User: The target is a response regulator receiver protein from Pirellulaceae: MGFGLMGQSFAVLSPVPLTTANPDKTKTPRLMVVDCDVNFVESQRRVFRPYDVDFLAAFNSKQASWRIATEKPDLIISDTQTLYGDGQNLVQWLQDNAALRRIPVIVASNESDGNETRCQHTQLTADDFVAKPVATDQMRQVVGRYIPLKLKERS

The starting minibinder is: MSIFEKFGKKAKELFKQYGELFSKLFKAFIKAIKSGNKEKAKDILELIEDEFKDFEKYMLKLMEEAKEALENE

The predicted pose of the binder on its target:
């Protein structure tokens, strides 16, 4: 099967036909968690440990902005307390860069952060929202909407 | 700003950022140990290990950039 119109839709450009060679070959998705709470970051690393996911952490906005720009994660879980530049939330900050604005963002916040942040930011700027504390299965379900969660050592 | 002054600034920022981060992570590790939660402590050590590998990577990249700058001087 040739590469007729595949140039328009075919992203893997080792001009390999999608027809047969290795349909299961995928890149390991890169999941980033941004949170100043080490316990939360550790817990999320544990949630995704069984899966073939490249886990990245960031504990403040400097680390987050640097690591997002250099590693370009496929999905970011972020708290609401981390602020960038002129007091921007993460989604606003990402919008300033065309290469980064497409990265989906799940906001994870606790109820004590104030309802205005959760309601306005998740409805207007973020792709999804979870309330802390978040159950393991709930976080996996939400994350699975954005990246494939494949168990390690499946073969 | 000269390329070498940029190197010095980047190096200072990197050490400061990771120094603060390692301090925070080790405090969390000790807290987990004192609470008797050895599984959490192990998980935090893995976070520390990951961050150390990233710190090494960024420092080595910064050093390579400085070496290239000296060759083009």
């Amino acid at each position: 099967m040739g590469f007729g119109l595949m140039g328009q839709s075919f992203a893997v450009l080792s001009p390999v036909p999608l027809t047969t060679a290795n349909p299961d070959k995928t890149k390991t998705p890169r999941l980033m968690v941004v949170d100043c709470d080490v316990n939360f970051v550790e817990s999320q690393r544990r949630v995704f440990r069984p899966y073939d996911v490249d886990f990245l952490a960031a504990f403040n906005s400097k680390q987050a902005s640097w690591r997002i720009a250099t590693e370009k994660p496929d999905l970011i879980i972020s708290d609401t307390q981390t602020l960038y530049g002129d007091g921007q939330n993460l989604v606003q900050w990402l919008q300033d860069n065309a290469a980064l604005r497409r990265i989906p963002v799940i906001v994870a916040s606790n109820e004590s952060d104030g309802n205005e942040t959760r309601c306005q930011h998740t409805q207007l700027t973020a792709d999804d929202f979870v309330a802390k504390p978040v159950a393991t299965d709930q976080m996996r379900q939400v994350v699975g909407r954005y990246i494939p969660l494949k168990l390690k050592e499946r073969s | 700003m000269s390329i070498f002054e940029k190197f010095g600034k980047k190096a200072k920022e990197l050490f400061k950022q990771y120094g603060e981060l390692f301090s925070k992570l080790f405090k969390a590790f000790i807290k987990a140990i004192k609470s008797g939660n050895k599984e959490k402590a192990k998980d935090i050590l893995e976070l520390i290990e990951d961050e150390f590998k990233d710190f090494e990577k960024y420092m080595l990249k910064l050093m390579e950039e400085a070496k290239e700058a000296l060759e083009n001087e």

Reply: All structures and binding effects here are computational predictions, and none is an experimental measurement.

User: Should the binder mutant D43E+E51R bind the target worse than the starting design?

Reply: Yes, it is predicted to bind worse. Both swaps are in the binder's second helix, one lengthening an acid and the other reversing a charge. Neither design docks in a reliable position, so contacts cannot explain the difference. The start remains the incumbent, the best design so far.

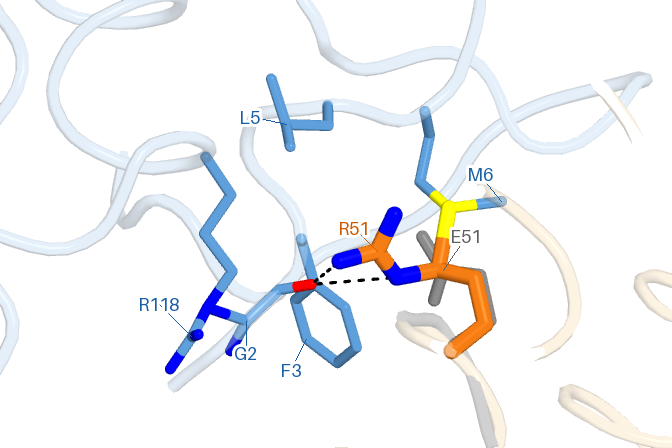
E51R near target F3, M6 and R118, with the old binder overlaid on the new pose; old side chains are gray, new ones orange and target residues blue. Here and below, any dashes link polar atoms that lie close in one sampled model; the text follows the consensus of the predictions, so the two can differ.

User: What happens to affinity when K40E+D50E+Y58G is introduced?

Reply: Predicted affinity falls. Glycine removes an aromatic side chain and tends to destabilize a helix, but with all three swaps in the second helix and the docking still uncertain, the cause is unclear.

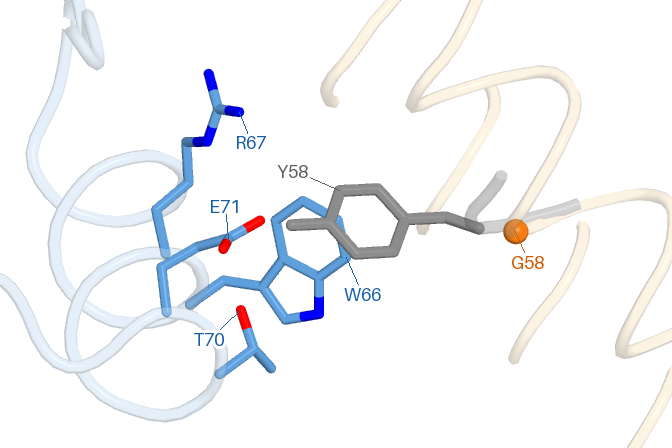
Y58G with target W66, R67, T70 and E71.

User: Does E39D+K57N improve or worsen binding?

Reply: It worsens predicted binding. The second helix gets a shorter acid and loses a positive charge, and there is still no dependable interface to interpret.

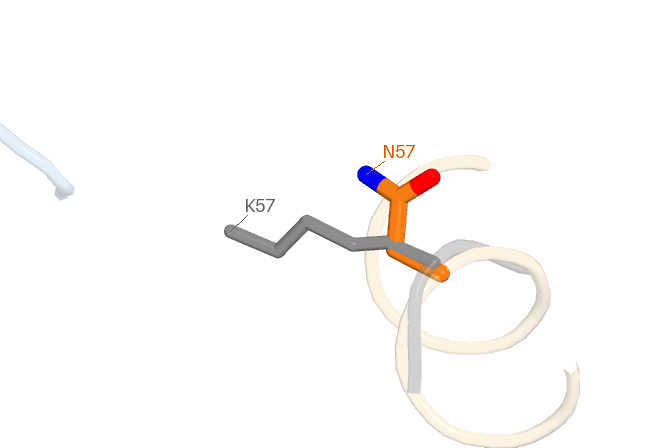
K57N, with the old binder overlaid on the new pose and no target residue near enough to draw.

User: Does L14M+E51Q lose or gain affinity?

Reply: It gains a great deal in the prediction and becomes the incumbent. The binder now has a well-defined pose. Its Q51 lies against target F59 and hydrogen-bonds to target Q63 and the backbone of A57. An amide can donate hydrogen bonds as well as accept them, which may suit this site better than glutamate. Binder M14, in the first helix, makes no consistent contact, but the swaps came together, so neither gets sole credit.

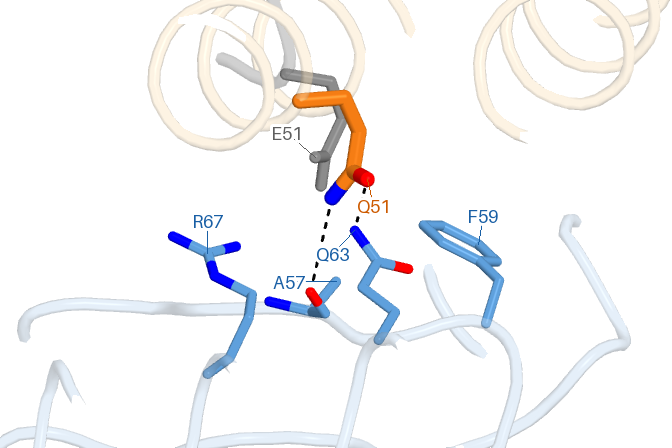
E51Q with target A57, F59, Q63 and R67.

User: In brief, what is the binding consequence of Y58D?

Reply: A steep predicted decline. Binder Y58 rested against target W66. The aspartate still touches that ring, hydrogen-bonds to it and forms a salt bridge with target R67. Elsewhere, contacts come and go, with binder K40 leaving target E42 and binder L47 leaving target F55. The local contacts look favorable and do not explain the drop.

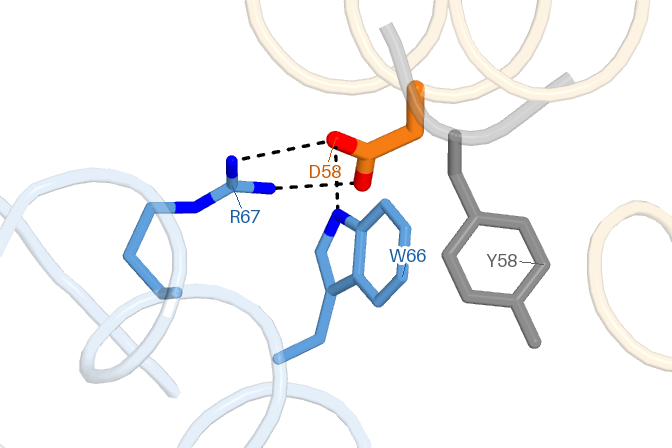
Y58D with target W66 and R67.

User: Should L21H+E39L+D54R bind worse than the incumbent?

Reply: Yes, far worse by prediction, and the pose becomes unreliable. In the incumbent, binder L21 in the first helix sits against target F59, and binder E39 pairs with target R49. Binder D54 forms a salt bridge with target R67 and hydrogen-bonds to target Q63 and W66. Each swap changes the chemistry of a contact, so any could contribute.

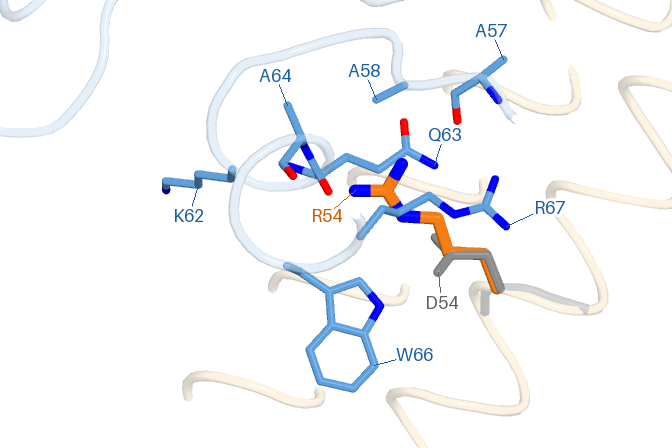
D54R overlaid on the earlier design's pose, near target Q63, W66 and R67.

User: What does D54K alone do to affinity?

Reply: Predicted affinity falls. The binder loses its aspartate's links to target Q63, W66 and R67 and shifts, with the lysine reaching the target's own D54, L56 and the F55 backbone. A positive charge probably fits poorly beside target R67, even though it finds a salt bridge elsewhere.

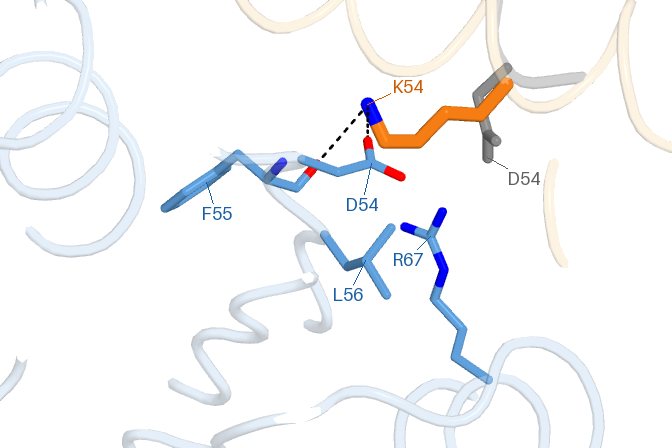
D54K with target D54, F55, L56 and R67, the old binder overlaid on the new pose.

User: Is E13D+E39D+D54R better or worse for binding?

Reply: Worse, as modelled. The pose moves, and the shortened binder acids lose their salt bridges, position 13 with target K62 and position 39 with target R49. Binder R54 pairs with target D54 and E71 but comes close to target R30 and R67. That repulsion would fit the lysine result, though it is not isolated here.

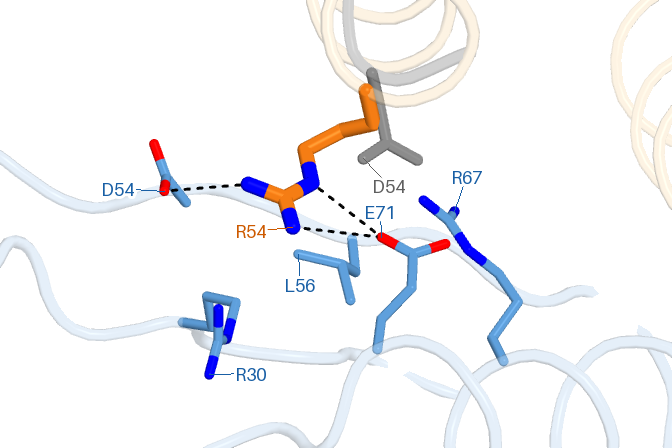
D54R with target R30, D54, L56, R67 and E71, the old binder overlaid on the new pose.

User: Does K57F+Y58E+K61Y gain or lose against the incumbent?

Reply: It loses heavily in predicted affinity, and its placement is no longer trustworthy. All three original binder residues lay against target W66, and K57 also paired with target E71. Adding aromatic rings near a tryptophan does not guarantee a fit, though the responsible swap cannot be singled out.

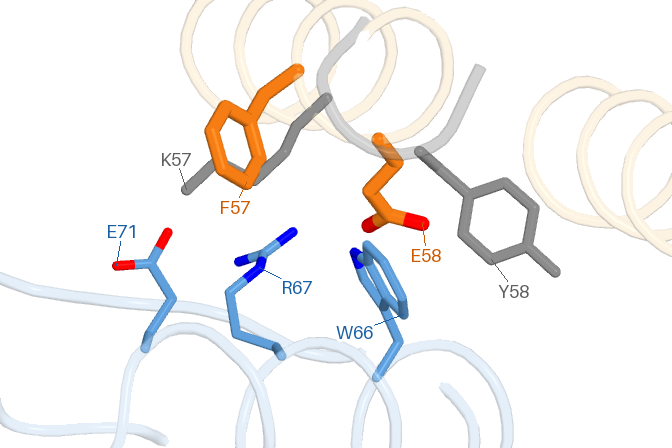
K57F and Y58E with target W66, R67 and E71.

User: How would you sum up the effect of D43N?

Reply: A predicted improvement, making this mutant the incumbent. Binder D43 formed salt bridges with target R46 and R49 but sat near the negative target E42. Asparagine is about the same size and uncharged. It hydrogen-bonds to both E42 and R49 and stays against R46. Relieving the repulsion seems to be worth more than the salt bridges in this patch of mixed charge.

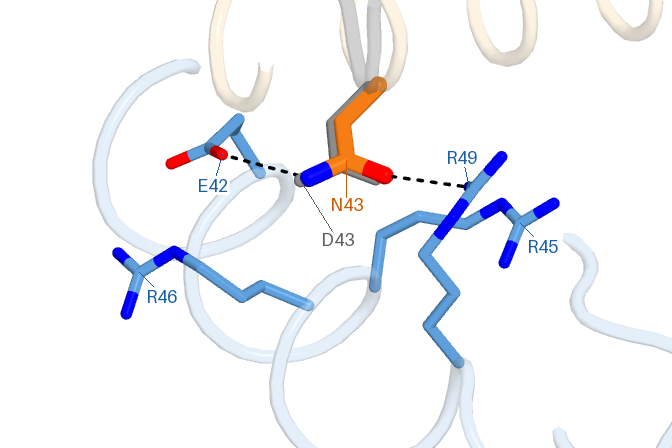
D43N with target E42, R45, R46 and R49.

User: Should D54G+Y58I bind worse than the new incumbent?

Reply: No, it is expected to bind about the same, so the incumbent stays. Glycine gives up the salt bridge and hydrogen bonds of binder D54, while I58 lies against target W66 and R67. The pose shifts, bringing binder E13 and M14 onto W66. These gains may offset the losses, and the acid at 54 appears dispensable in this combination.

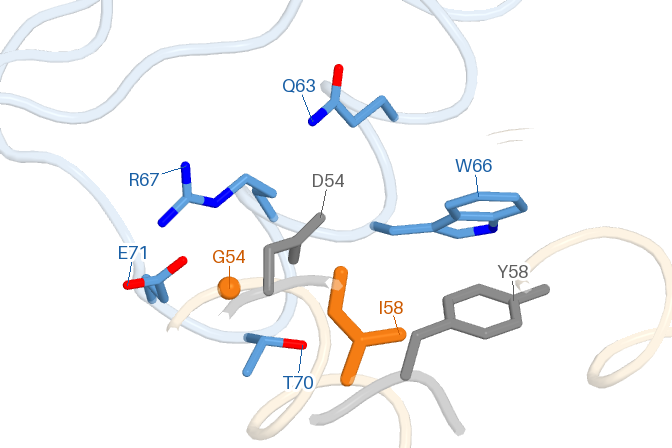
D54G and Y58I with target Q63, W66, R67, T70 and E71.

User: What happens to affinity with K10E+L21I+Y58D?

Reply: Predicted affinity rises, and all three swaps join the incumbent. Binder K10, in the first helix, had no consistent partner, whereas E10 forms a salt bridge with target K62 and hydrogen-bonds to target W66. Binder I21 keeps the contact with target F59 and adds Q63. Binder D58 stays against W66, pairs with target R67 and hydrogen-bonds to target T70. The pose shifts, placing binder E13 and M14 against W66 too.

Y58D alone was strongly unfavorable in an earlier design, so its effect may depend on the accompanying swaps, on N43 or on the altered pose.

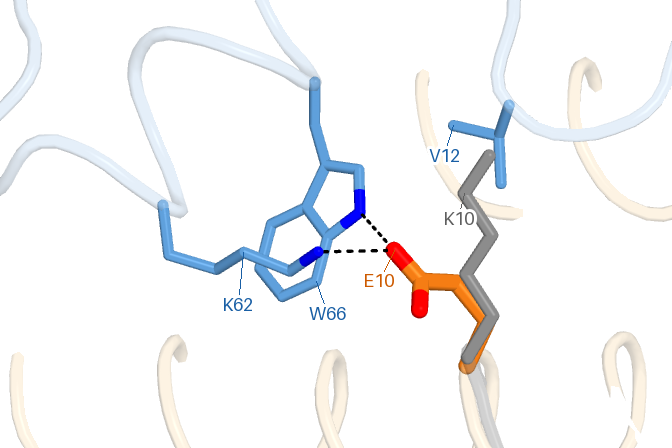
K10E with target V12, K62 and W66, the old binder overlaid on the new pose.

User: Does K40N+L62M+A69L improve or worsen binding?

Reply: It greatly worsens predicted binding. Binder K40 hydrogen-bonded to target N39 and lay along E42, and the shorter asparagine only grazes them. Binder A69 touched target F3, a contact the bulkier leucine fails to keep, while binder position 62 has no regular partner either way. The salt bridge from binder E10 to target K62 also disappears, so the damage may be spread out.

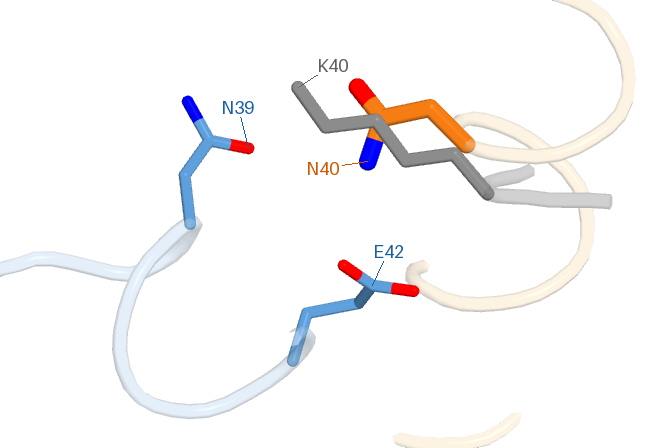
K40N with target N39 and E42.

User: Is affinity lost or gained with E10H+L25I+N72D?

Reply: It is lost, according to the prediction. Binder H10 keeps the contacts with target W66 but not the salt bridge to target K62. Binder I25 meets target V38 and F59 as leucine did, and position 72 loses only a faint touch on target M1. The missing salt bridge is a plausible cause, though binder N43 also loses some hydrogen bonds.

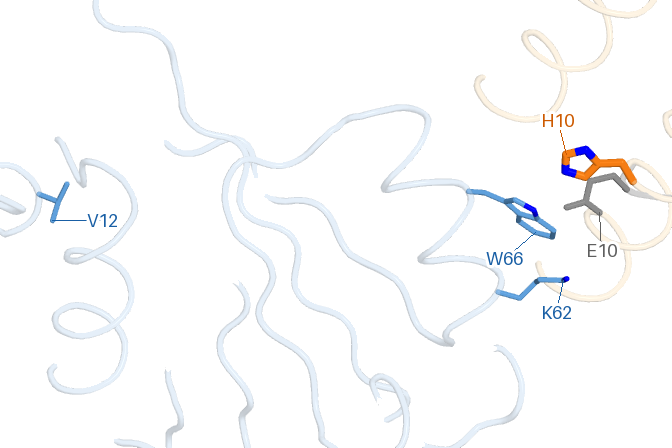
E10H with target V12, K62 and W66.

User: Briefly, what does K6W+E46Y+E65H do to binding?

Reply: It brings a large predicted decline. Binder E46 paired with target R45 and R49, whereas tyrosine only leans on R45. Binder positions 6 and 65 had marginal contacts with target M6 and L13, and their new rings find no lasting partner. The binder also shifts, taking its E10 and E13 off target W66. Losing the acid beside two arginines probably contributes.

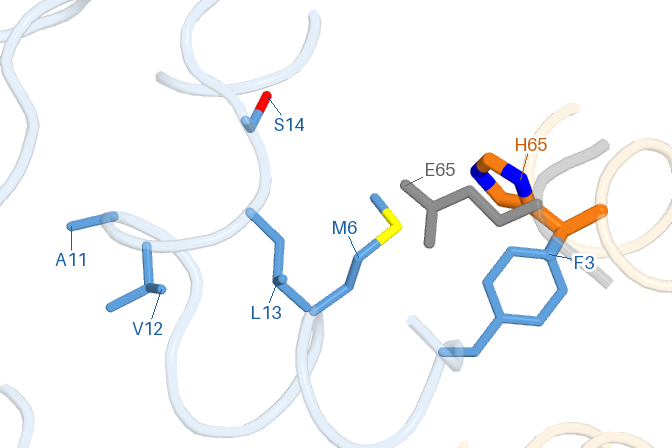
E65H with target F3, M6, A11, V12, L13 and S14.

User: Should E39K+N43K bind worse than the incumbent?

Reply: Yes, it is predicted to bind much worse, with no reliable pose. Binder E39 lay against target R46, and binder N43 hydrogen-bonded to target E42, R45 and R49. The mutant puts two positive charges beside this cluster of arginines, making repulsion a likely explanation.

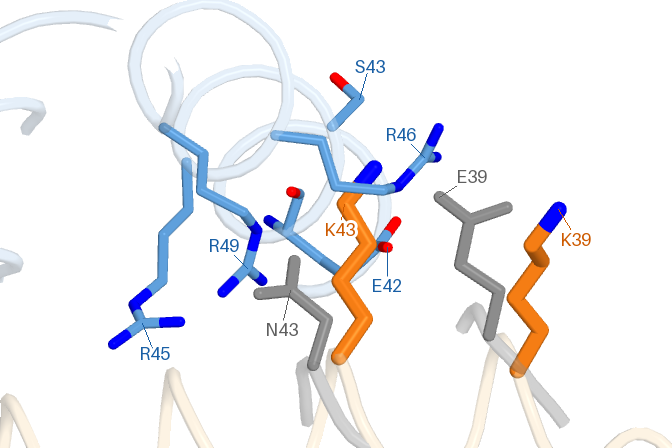
N43K and E39K overlaid on the earlier design's pose, with target E42, S43, R45, R46 and R49.

User: What happens to affinity when Y18F is introduced?

Reply: Predicted affinity falls. Binder Y18, in the first helix, rests against target Q63 and W66, while phenylalanine holds no consistent contact. Only the hydroxyl is removed, so it may supply reach or help seat the ring, although no hydrogen bond to the target is evident for it in the incumbent.

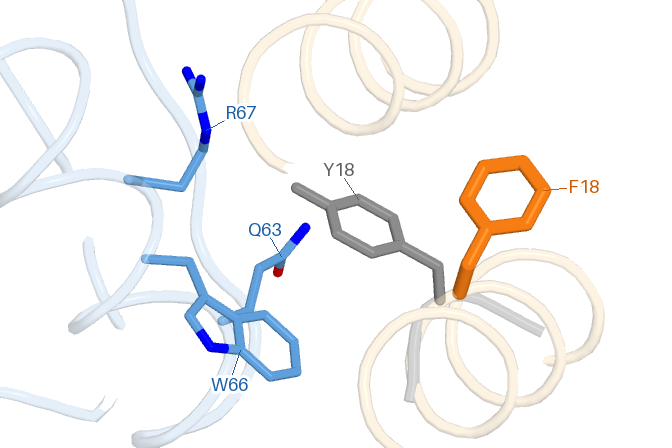
Y18F with target Q63, W66 and R67.

User: Which design is best overall, and what does this target want from a binder?

Reply: The best carries K10E+L14M+L21I+D43N+E51Q+Y58D. It is predicted to bind far better than the start, with a confidently modelled interface: MSIFEKFGKEAKEMFKQYGEIFSKLFKAFIKAIKSGNKEKAKNILELIEDQFKDFEKDMLKLMEEAKEALENE

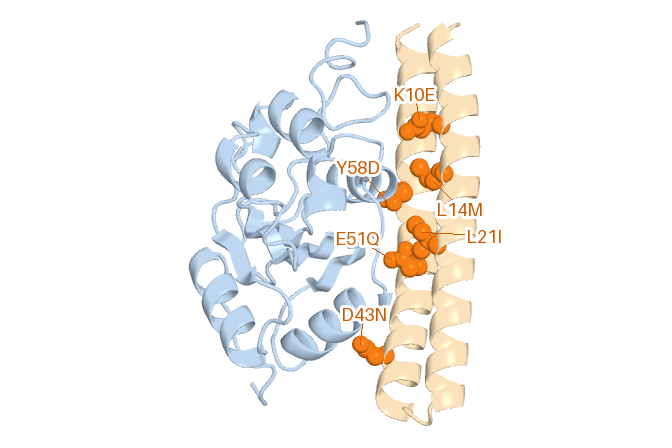
The whole final complex, with the target pale blue, the binder pale orange and side chains that differ from the start as orange spheres.

The predictions favor a first helix that covers target W66 with binder E10, E13, M14, Q17 and Y18. Tyrosine is preferred over phenylalanine at 18, and an acid at 10 can also reach target K62. Further along, aliphatic side chains at binder 21 and 25 cover target F59 and V38.

On the second helix, they favor a neutral amide at 43, between target E42 and the arginines, with acids at 46 and 50 facing target R45. The best design also keeps K40 by target N39 and E42, L47 against target V41, and Q51 by target F59 and Q63. Its D54 and D58 pair with target R67, though glycine and isoleucine together were tolerated there, and D58 fared well only in combination.

The predictions disfavor positive charge at binder 54 or at 39 and 43 together, and mutants that stripped the acid from 10 or 46 fared worse. Extra salt bridges alone are a poor guide, since what this target appears to reward is a side chain suited to all its neighbors.